# Mutating an antibody against the SKAP1 PH domain

A phenylalanine, the second of an adjacent pair in a loop, marks this site on the PH domain of Src kinase-associated phosphoprotein 1 from Takifugu rubripes. The binder is an antibody Fv. All structures and binding outcomes here are computed rather than measured.

Target: NVLKQGYLEKKRKDHSFFGSEWQKRWCVLNNLVFYYFGSDKDKQQKGSFYISDYSVQLVTNLRKDSRKTSCFEFFAPGRRPFQFTAGSPQEAKEWVDQIKIVLR

Starting design: VH: QVQLVQSGAEVKKPGSSVKVSCKASGYTFTKSAISWVRQAPGQGLEYLGIIRPKNGKTNYNEKFKGRVTITADKSTSTAYMELSSLRSEDTAVYYCARGELDKDGYPLGFTVWGQGTMVTVSS VL: DVVMTQSPLSLPVTLGQPASISCRSSQSVVTDEGESLLYWFQQRPGQSPRRLIYKASNRASGVPDRFSGSGSGTDFTLKISRVEAEDVGVYYCMQAGYIEDTFGQGTKLEIK

Here is the predicted structure of the unmutated complex.
């Protein structure tokens, strides 16, 4: 059951310089799984993870530009973080609030 | 039609500097990167560095850091590469190339290359 | 630094016969989303390089279908199914998975 969906920018985890540090992804929270796709028209996901393995928080240290207050992350000790920029600070808060509700 | 047109050949003395220009046309200059690659006579391709004209961010091959400077002028859609403290080993053809991204933000490689600029360094 | 090693460095081929060029990276050039950031370029005598293959296996526009790329991880191959006279030149692989792009040494293809 889809609980929230929308475009976010996902921070790259690889070491590539070339290209955008932030990649546009269509994100879907379906029950306890967070999926991300190249676009809302793509049938095949780029990846997914169980949100139950993570905590979620707003963050301000991932960008230097005007969108620094629009970021949030999933984090857990010993696991790779998943880091996102929303379209606005309010949208980032909406994502975090929805995720926290699901994790309760 | 996408084109990258470079400035003409240069003959330089050791210790001097050279600045090569690369004028882009046929696409939105700020939506792609410009990379610089050189080729010494009879040798392979060697990456020098890259610039994103949108924000001016650069990355340089560590071998050339301190000697190479890459800039872009958005108003003229032109990128520049300046190499200082020239040595005879810097004799090469210098190319600019357009670096594009796919819809997912991954490199498509160098999709268009300039015609090359021969720089000869001799005493 | 990621070292790209091509073999062979010189490749004499009879017209109409297949050709194969190997490129090996010292580190994986595959992203955490499975994209292979490996590229092939052709440089004909006296010309600028041109892109043949992007992301390991995708042919660039205008490149004949006799060219194909394959491989993953650290080992990649460019194949020409039937070599033509116009294929003479030097072929370079390049990786773009790390901070600095790096090229292989080049493979000179000649008609024997």
């Amino acid at each position: 059951n889809v609980l929230k969906q929308g475009y976010l920018e996902k921070k790259r985890k690889d070491h590539s310089f070339f290209g955008s540090e932030w990649q546009k992804r269509w994100c879907v929270l379906n029950n306890l799984v967070f999926y991300y796709f190249g676009s809302d028209k793509d049938k095949q996901q780029k990846g997914s993870f169980y949100i139950s393995d993570y905590s979620v928080q707003l963050v301000t240290n991932l960008r230097k530009d005007s969108r620094k207050t629009s970021c949030f992350e999933f984090f857990a000790p010993g696991r790779r973080p998943f880091q996102f920029t929303a379209g606005s600070p309010q949208e980032a808060k909406e994502w975090v609030d929805q995720i926290k509700i699901v994790l309760r | 039609q996408v084109q990258l047109v470079q400035s003409g050949a240069e003959v330089k003395k050791p210790g001097s500097s050279v600045k090569v220009s690369c004028k882009a046309s046929g696409y939105t200059f700020t939506k792609s990167a410009i990379s610089w690659v050189r080729q010494a006579p009879g040798q392979g391709l060697e990456y020098l560095g890259i610039i994103r004209p949108k924000n001016g961010k650069t990355n340089y091959n560590e071998k050339f850091k301190g000697r190479v400077t890459i800039t872009a002028d958005k108003s003229t859609s032109t990128a520049y590469m300046e190499l200082s403290s020239l040595r005879s080993e810097d004799t090469a053809v210098y190319y600019c190339a357009r670096g594009e991204l796919d819809k997912d933000g991954y490199p498509l490689g160098f999709t268009v290359w300039g015609q090359g600029t021969m720089v000869t360094v001799s005493s | 630094d990621v070292v790209m090693t091509q073999s062979p460095l010189s490749l004499p081929v009879t017209l109409g016969q297949p050709a194969s060029i190997s490129c090996r990276s010292s580190q994986s050039v595959v992203t955490d989303e499975g994209e292979s950031l490996l590229y092939w370029f052709q440089q004909r005598p006296g010309q600028s390089p041109r892109r043949l293959i992007y992301k390991a296996s995708n042919r660039a526009s205008g490149v004949p279908d006799r060219f194909s790329g394959s491989g993953s991880g650290t080992d990649f191959t460019l194949k020409i199914s039937r070599v033509e006279a116009e294929d003479v030149g030097v072929y370079y692989c390049m990786q773009a998975g790390y901070i600095e792009d790096t090229f292989g040494q080049g493979t000179k293809l000649e008609i024997k």

Numbering is sequential along each chain. Antibody residues are labelled heavy or light, and unlabelled residues belong to the target. Initially, heavy I50 lies against F17 and F18, while light E33 forms salt bridges with K10 and R25.

## Light G97A and light Y98N

What do light G97A and Y98N do to the starting design?

Prediction: Binding is expected to tighten greatly, making this the running best. In CDR-L3, the alanine gains a backbone hydrogen bond with H15, while the asparagine only brushes H15 and S16. Replacing glycine may steady the loop, though either mutation could be responsible.

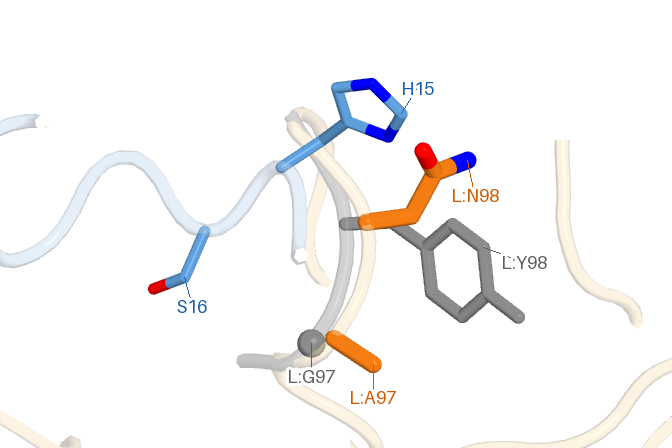
Light G97A and Y98N near H15 and S16, with old side chains gray, new ones orange and target residues blue. Here and below, any dashes link polar atoms that lie close in one sampled model; the text counts only contacts that most of the models share.

## Heavy G99V and light E33M

How does heavy G99V fare with light E33M?

Prediction: The design is predicted to bind far more weakly. No reliable pose emerges. Methionine cannot keep the salt bridges of light E33 in CDR-L1, and valine in CDR-H3 may crowd F18.

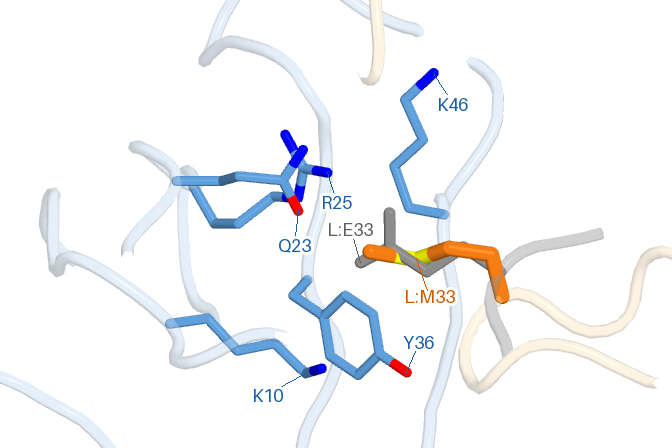
Light E33M with K10, Q23, R25, Y36 and K46.

## Heavy A33Y and heavy K57G

What follows from heavy A33Y and K57G?

Prediction: They are expected to hurt badly. The original CDR-H1 alanine grazes F18, and the CDR-H2 lysine grazes F17. Tyrosine may be too large, but the new complex is too uncertain to tell.

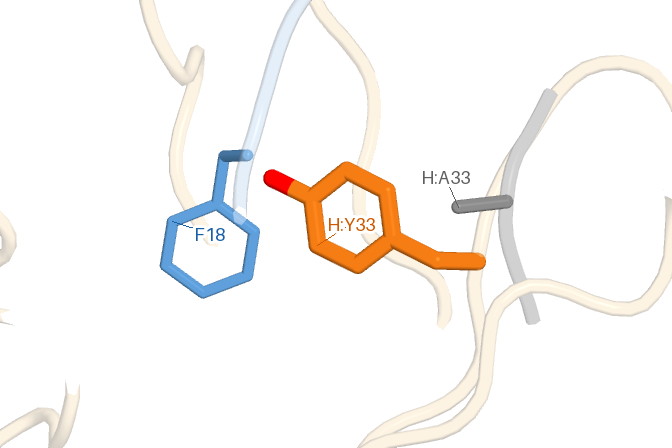
Heavy A33Y beside F18.

## Heavy N59P and light A96T

Do heavy N59P and light A96T change binding?

Prediction: They are expected to help, and both join the running best. Proline keeps the F17 contact, while threonine still touches F18 and bonds to S16 through its backbone. Heavy R52 gains a hydrogen bond to the F18 backbone, and light I99 to that of F17, suggesting a subtly improved fit.

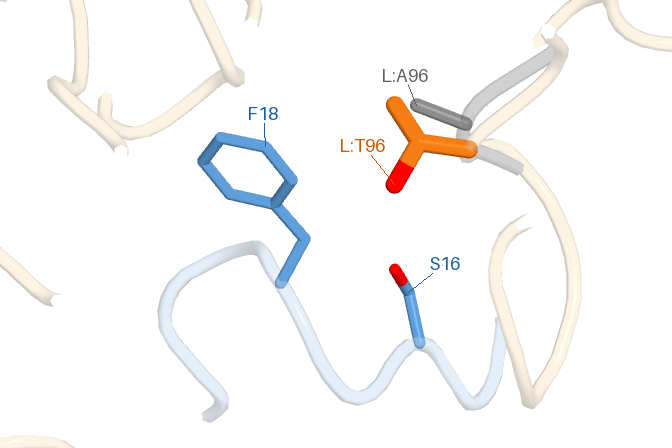
Light A96T beside S16 and F18.

## Heavy P59N and light T96V

What if heavy P59N accompanies light T96V?

Prediction: Modelled binding is about level, so the running best stands. Asparagine still meets F17, and valine keeps the S16 and F18 contacts. The bond to S16 uses the antibody's backbone, which may make threonine's hydroxyl dispensable.

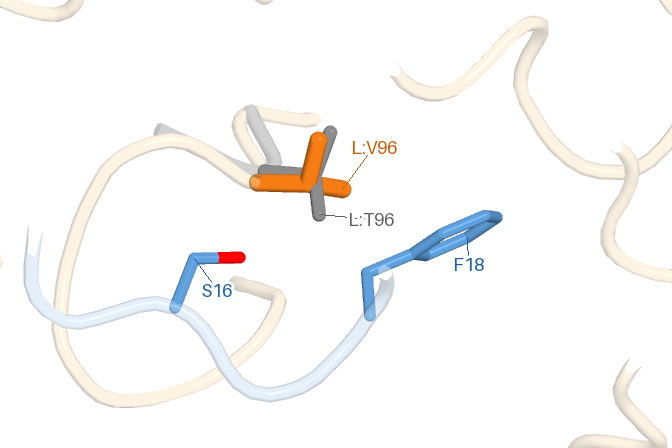
Light T96V beside S16 and F18.

## Light A97G and light N98Y

What comes of the reversions light A97G and N98Y?

Prediction: Weaker binding is predicted. Both positions still skim the target loop, but the recently gained hydrogen bonds from heavy R52 and light I99 disappear. This pair may act through loop shape.

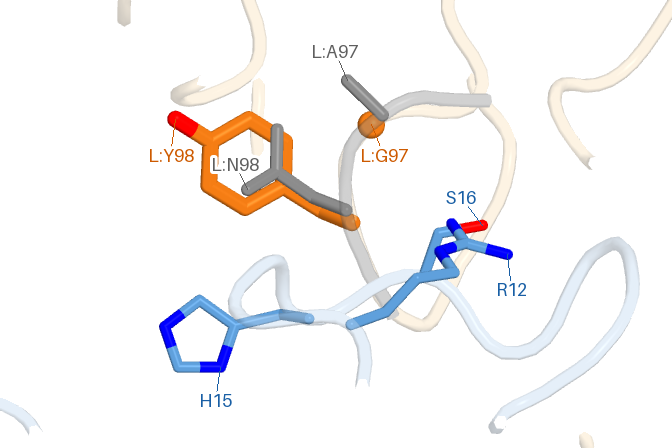
Light A97G and N98Y near R12, H15 and S16.

## Heavy P107V and light E33W

How do heavy P107V and light E33W affect binding?

Prediction: It is expected to weaken sharply, with no dependable pose. The CDR-H3 proline normally rests against F18 and G19. Valine may loosen that loop, while tryptophan brings bulk without charge to K10 and R25.

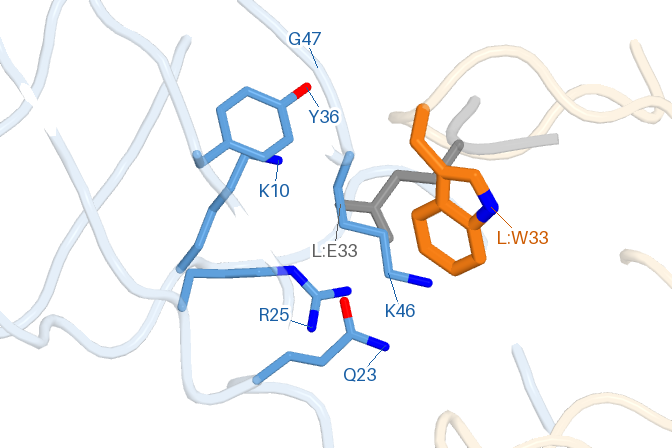
Light E33W with K10, Q23, R25, Y36, K46 and G47.

## Heavy G109A and light T31L

Where do heavy G109A and light T31L lead?

Prediction: Much weaker binding is predicted, and the pose is unresolved. The original glycine lies at the edge of F18, and the threonine beside R12 and D14. Such faint contacts explain little, though larger residues may not fit.

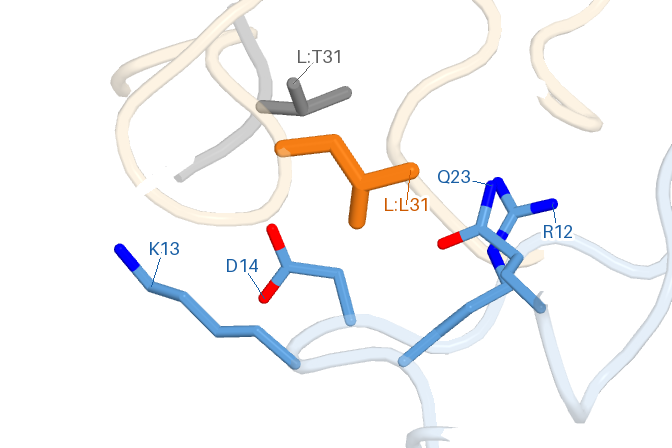
Light T31L with R12, K13, D14 and Q23.

## Heavy P59N and light A97G

What happens with heavy P59N and light A97G?

Prediction: The pair is expected to hurt. Glycine loses alanine's faint contacts with R12 and S16, and light I99 loses its hold on F17. Since heavy P59N is tolerated alongside light T96V, glycine is the likelier cause, though it is not isolated.

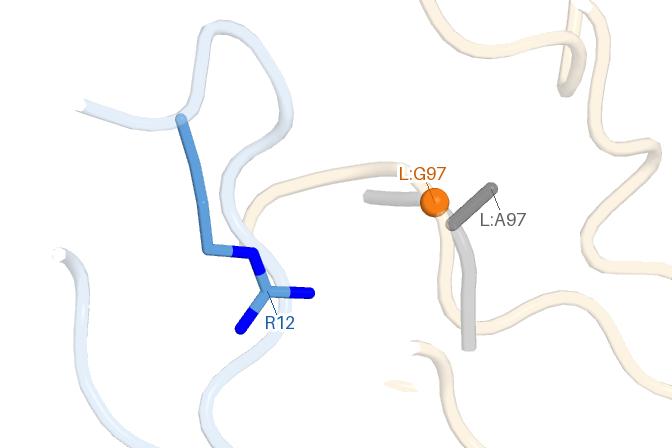
Light A97G beside R12.

## Heavy P107K and light D101I

What is the effect of heavy P107K with light D101I?

Prediction: Computed binding falls steeply, leaving no trustworthy pose. Both original residues border F18. A long, charged lysine may suit that aromatic ring poorly compared with compact proline.

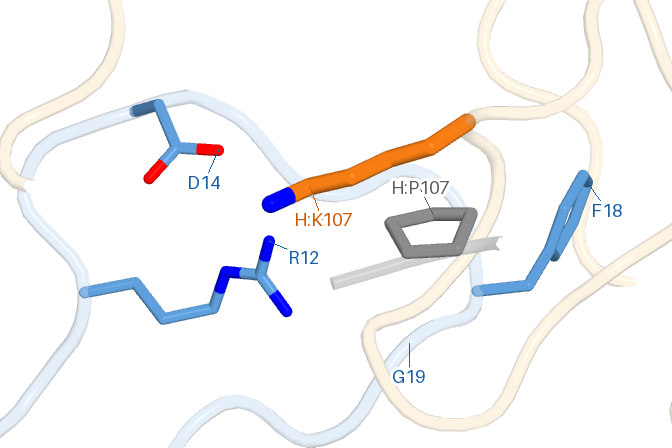
Heavy P107K with R12, D14, F18 and G19.

## Heavy R52M and light T31V

How does a design with heavy R52M and light T31V compare?

Prediction: It is predicted to bind much more weakly and cannot be placed reliably. Methionine cannot reproduce arginine's hydrogen bonds to the backbone of F17, F18 and G19. Valine also removes a hydroxyl near R12 and D14, so either loss could matter.

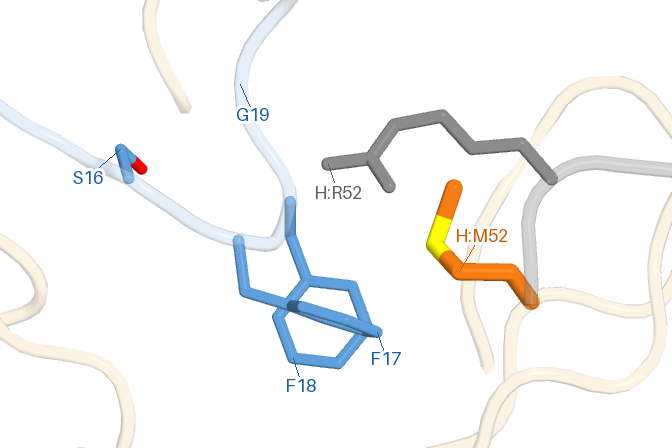
Heavy R52M with S16, F17, F18 and G19.

## Heavy P59N and light I99P

What do heavy P59N and light I99P bring?

Prediction: Little change is expected, and neither is kept. Proline, lacking an amide hydrogen, gives up isoleucine's backbone bonds with H15 and F17. New contacts from heavy K57 to F17 and heavy L101 to G19 may compensate.

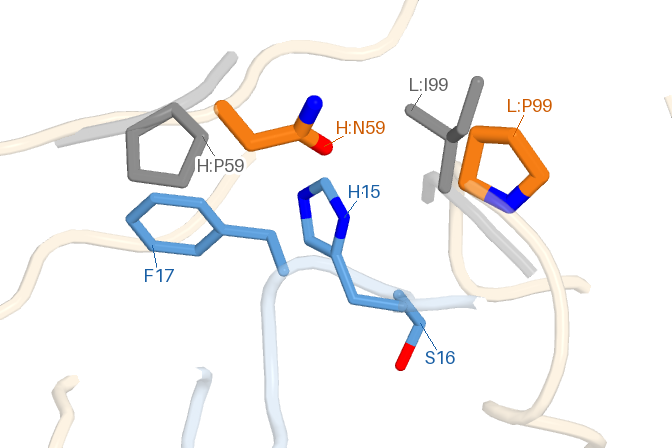
Light I99P and heavy P59N near H15, S16 and F17.

## Heavy N55D and light D101A

How does binding respond to heavy N55D and light D101A?

Prediction: The design is predicted to bind more tightly and becomes the running best. Light A101 and framework residue heavy Y47 settle against F18, although heavy R52 loses its bonds to F18 and G19. Removing a charge beside the ring plausibly helps. Heavy position 55 makes no lasting target contact before or after, but could contribute indirectly.

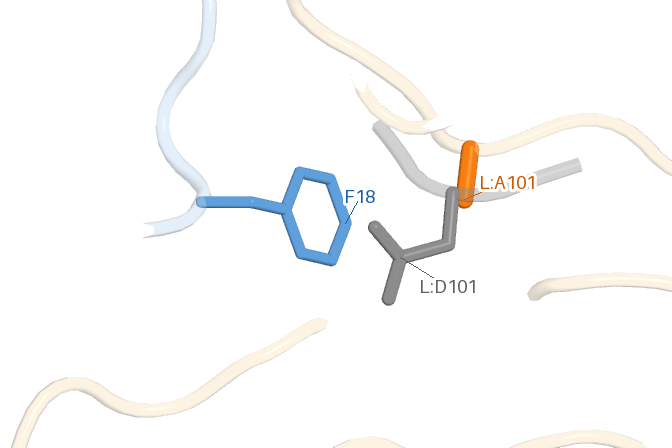
Light D101A beside F18.

## Heavy D104R and heavy Y106T

What results from heavy D104R and Y106T in CDR-H3?

Prediction: They are expected to hurt severely. Arginine puts positive charge near R25 and K46, replacing a salt bridge to K46 with likely repulsion. Threonine hydrogen-bonds to R12 but loses tyrosine's packing against R12 and Q23.

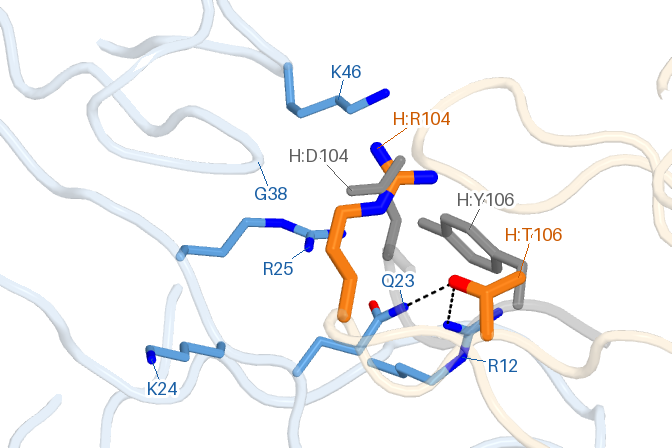
Heavy D104R and Y106T with R12, Q23, K24, R25, G38 and K46.

## Heavy P107S and light E33Y

What about heavy P107S with light E33Y?

Prediction: Far weaker binding is expected, without a credible pose. Serine replaces proline's ring beside F18, and tyrosine cannot form salt bridges with K10 and R25. Every replacement of light E33 fares similarly, suggesting its charge matters, though each comes with another mutation.

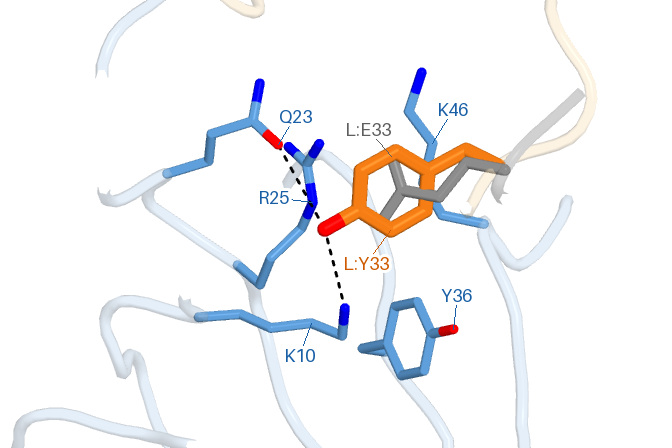
Light E33Y with K10, Q23, R25, Y36 and K46.

## Heavy P59R and light E35R

How do the arginines of heavy P59R and light E35R fare?

Prediction: A large loss of affinity is predicted. Light R35 faces K46 with like charge where glutamate forms a salt bridge, a probable penalty. The pose shifts, and heavy R59 meets F18 and the H15 backbone instead of F17.

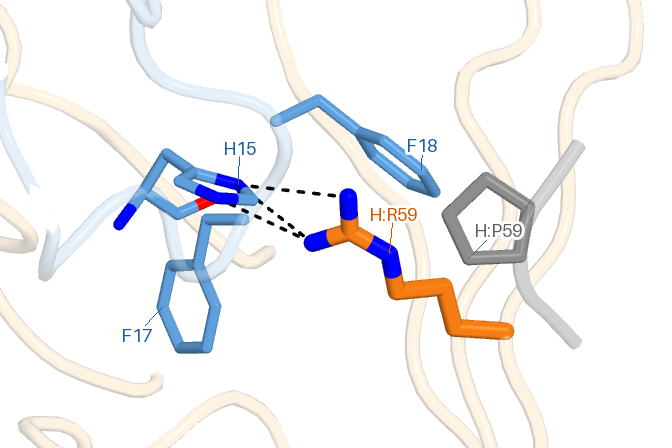
Heavy P59R with H15, F17 and F18.

## Heavy P59N and light I99P, revisited

What do heavy P59N and light I99P do with heavy D55 and light A101 present?

Prediction: This time they are expected to hurt. Proline keeps isoleucine's contact with H15 but loses F17. The same pair is neutral earlier, so its cost seems to depend on the surrounding residues.

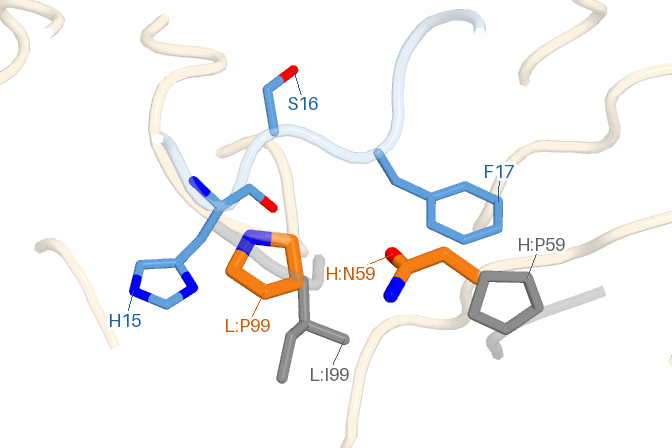
Light I99P and heavy P59N near H15, S16 and F17.

## Heavy L101Y and heavy F110R

What changes with heavy L101Y and F110R?

Prediction: The design is predicted to bind far more weakly. Arginine loses phenylalanine's contact with F18, and in a shifted pose tyrosine meets F17 and F18 rather than G19. Together they probably disrupt the nonpolar pocket around F18.

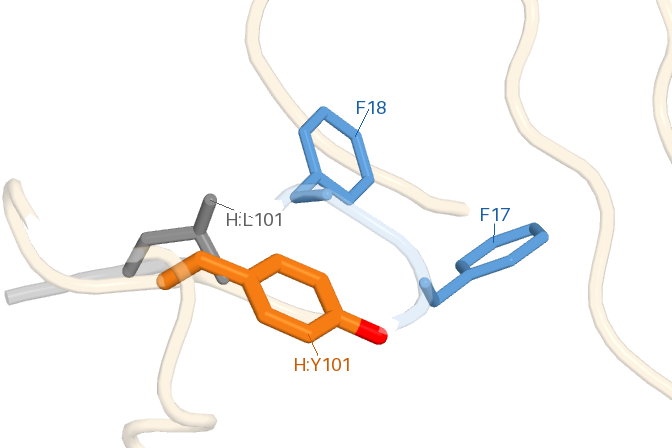
Heavy L101Y near F17 and F18, with the old binder laid onto the new pose.

## What this target wants

The overall best design carries heavy N55D and N59P with light A96T, G97A, Y98N and D101A. It is predicted to bind far more tightly than the start, with a confidently modelled interface.

Final design: VH: QVQLVQSGAEVKKPGSSVKVSCKASGYTFTKSAISWVRQAPGQGLEYLGIIRPKDGKTPYNEKFKGRVTITADKSTSTAYMELSSLRSEDTAVYYCARGELDKDGYPLGFTVWGQGTMVTVSS VL: DVVMTQSPLSLPVTLGQPASISCRSSQSVVTDEGESLLYWFQQRPGQSPRRLIYKASNRASGVPDRFSGSGSGTDFTLKISRVEAEDVGVYYCMQTANIEATFGQGTKLEIK

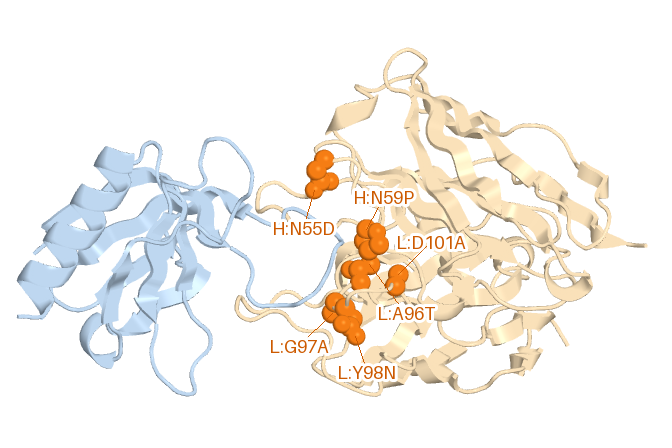
The final complex, with the target pale blue, the binder pale orange and mutated side chains as orange spheres.

The predictions favor an uncharged, largely nonpolar pocket for F18, lined by heavy Y47, I50, P107 and F110 and light T96 and A101. Heavy P59 and light I99 offer F17 nonpolar surfaces, and alanine appears preferable to glycine at light 97.

They also favor acids facing K10, R25 and K46, supplied by heavy D104 and light D32, E33 and E35, while heavy K103 pairs with D42. They disfavor positive charge opposite that basic patch, charge within the F18 pocket, extra bulk at heavy 33, 99 and 109, and loss of the hydrogen-bonding heavy R52. Because the mutations come in pairs, each single-position preference remains an inference.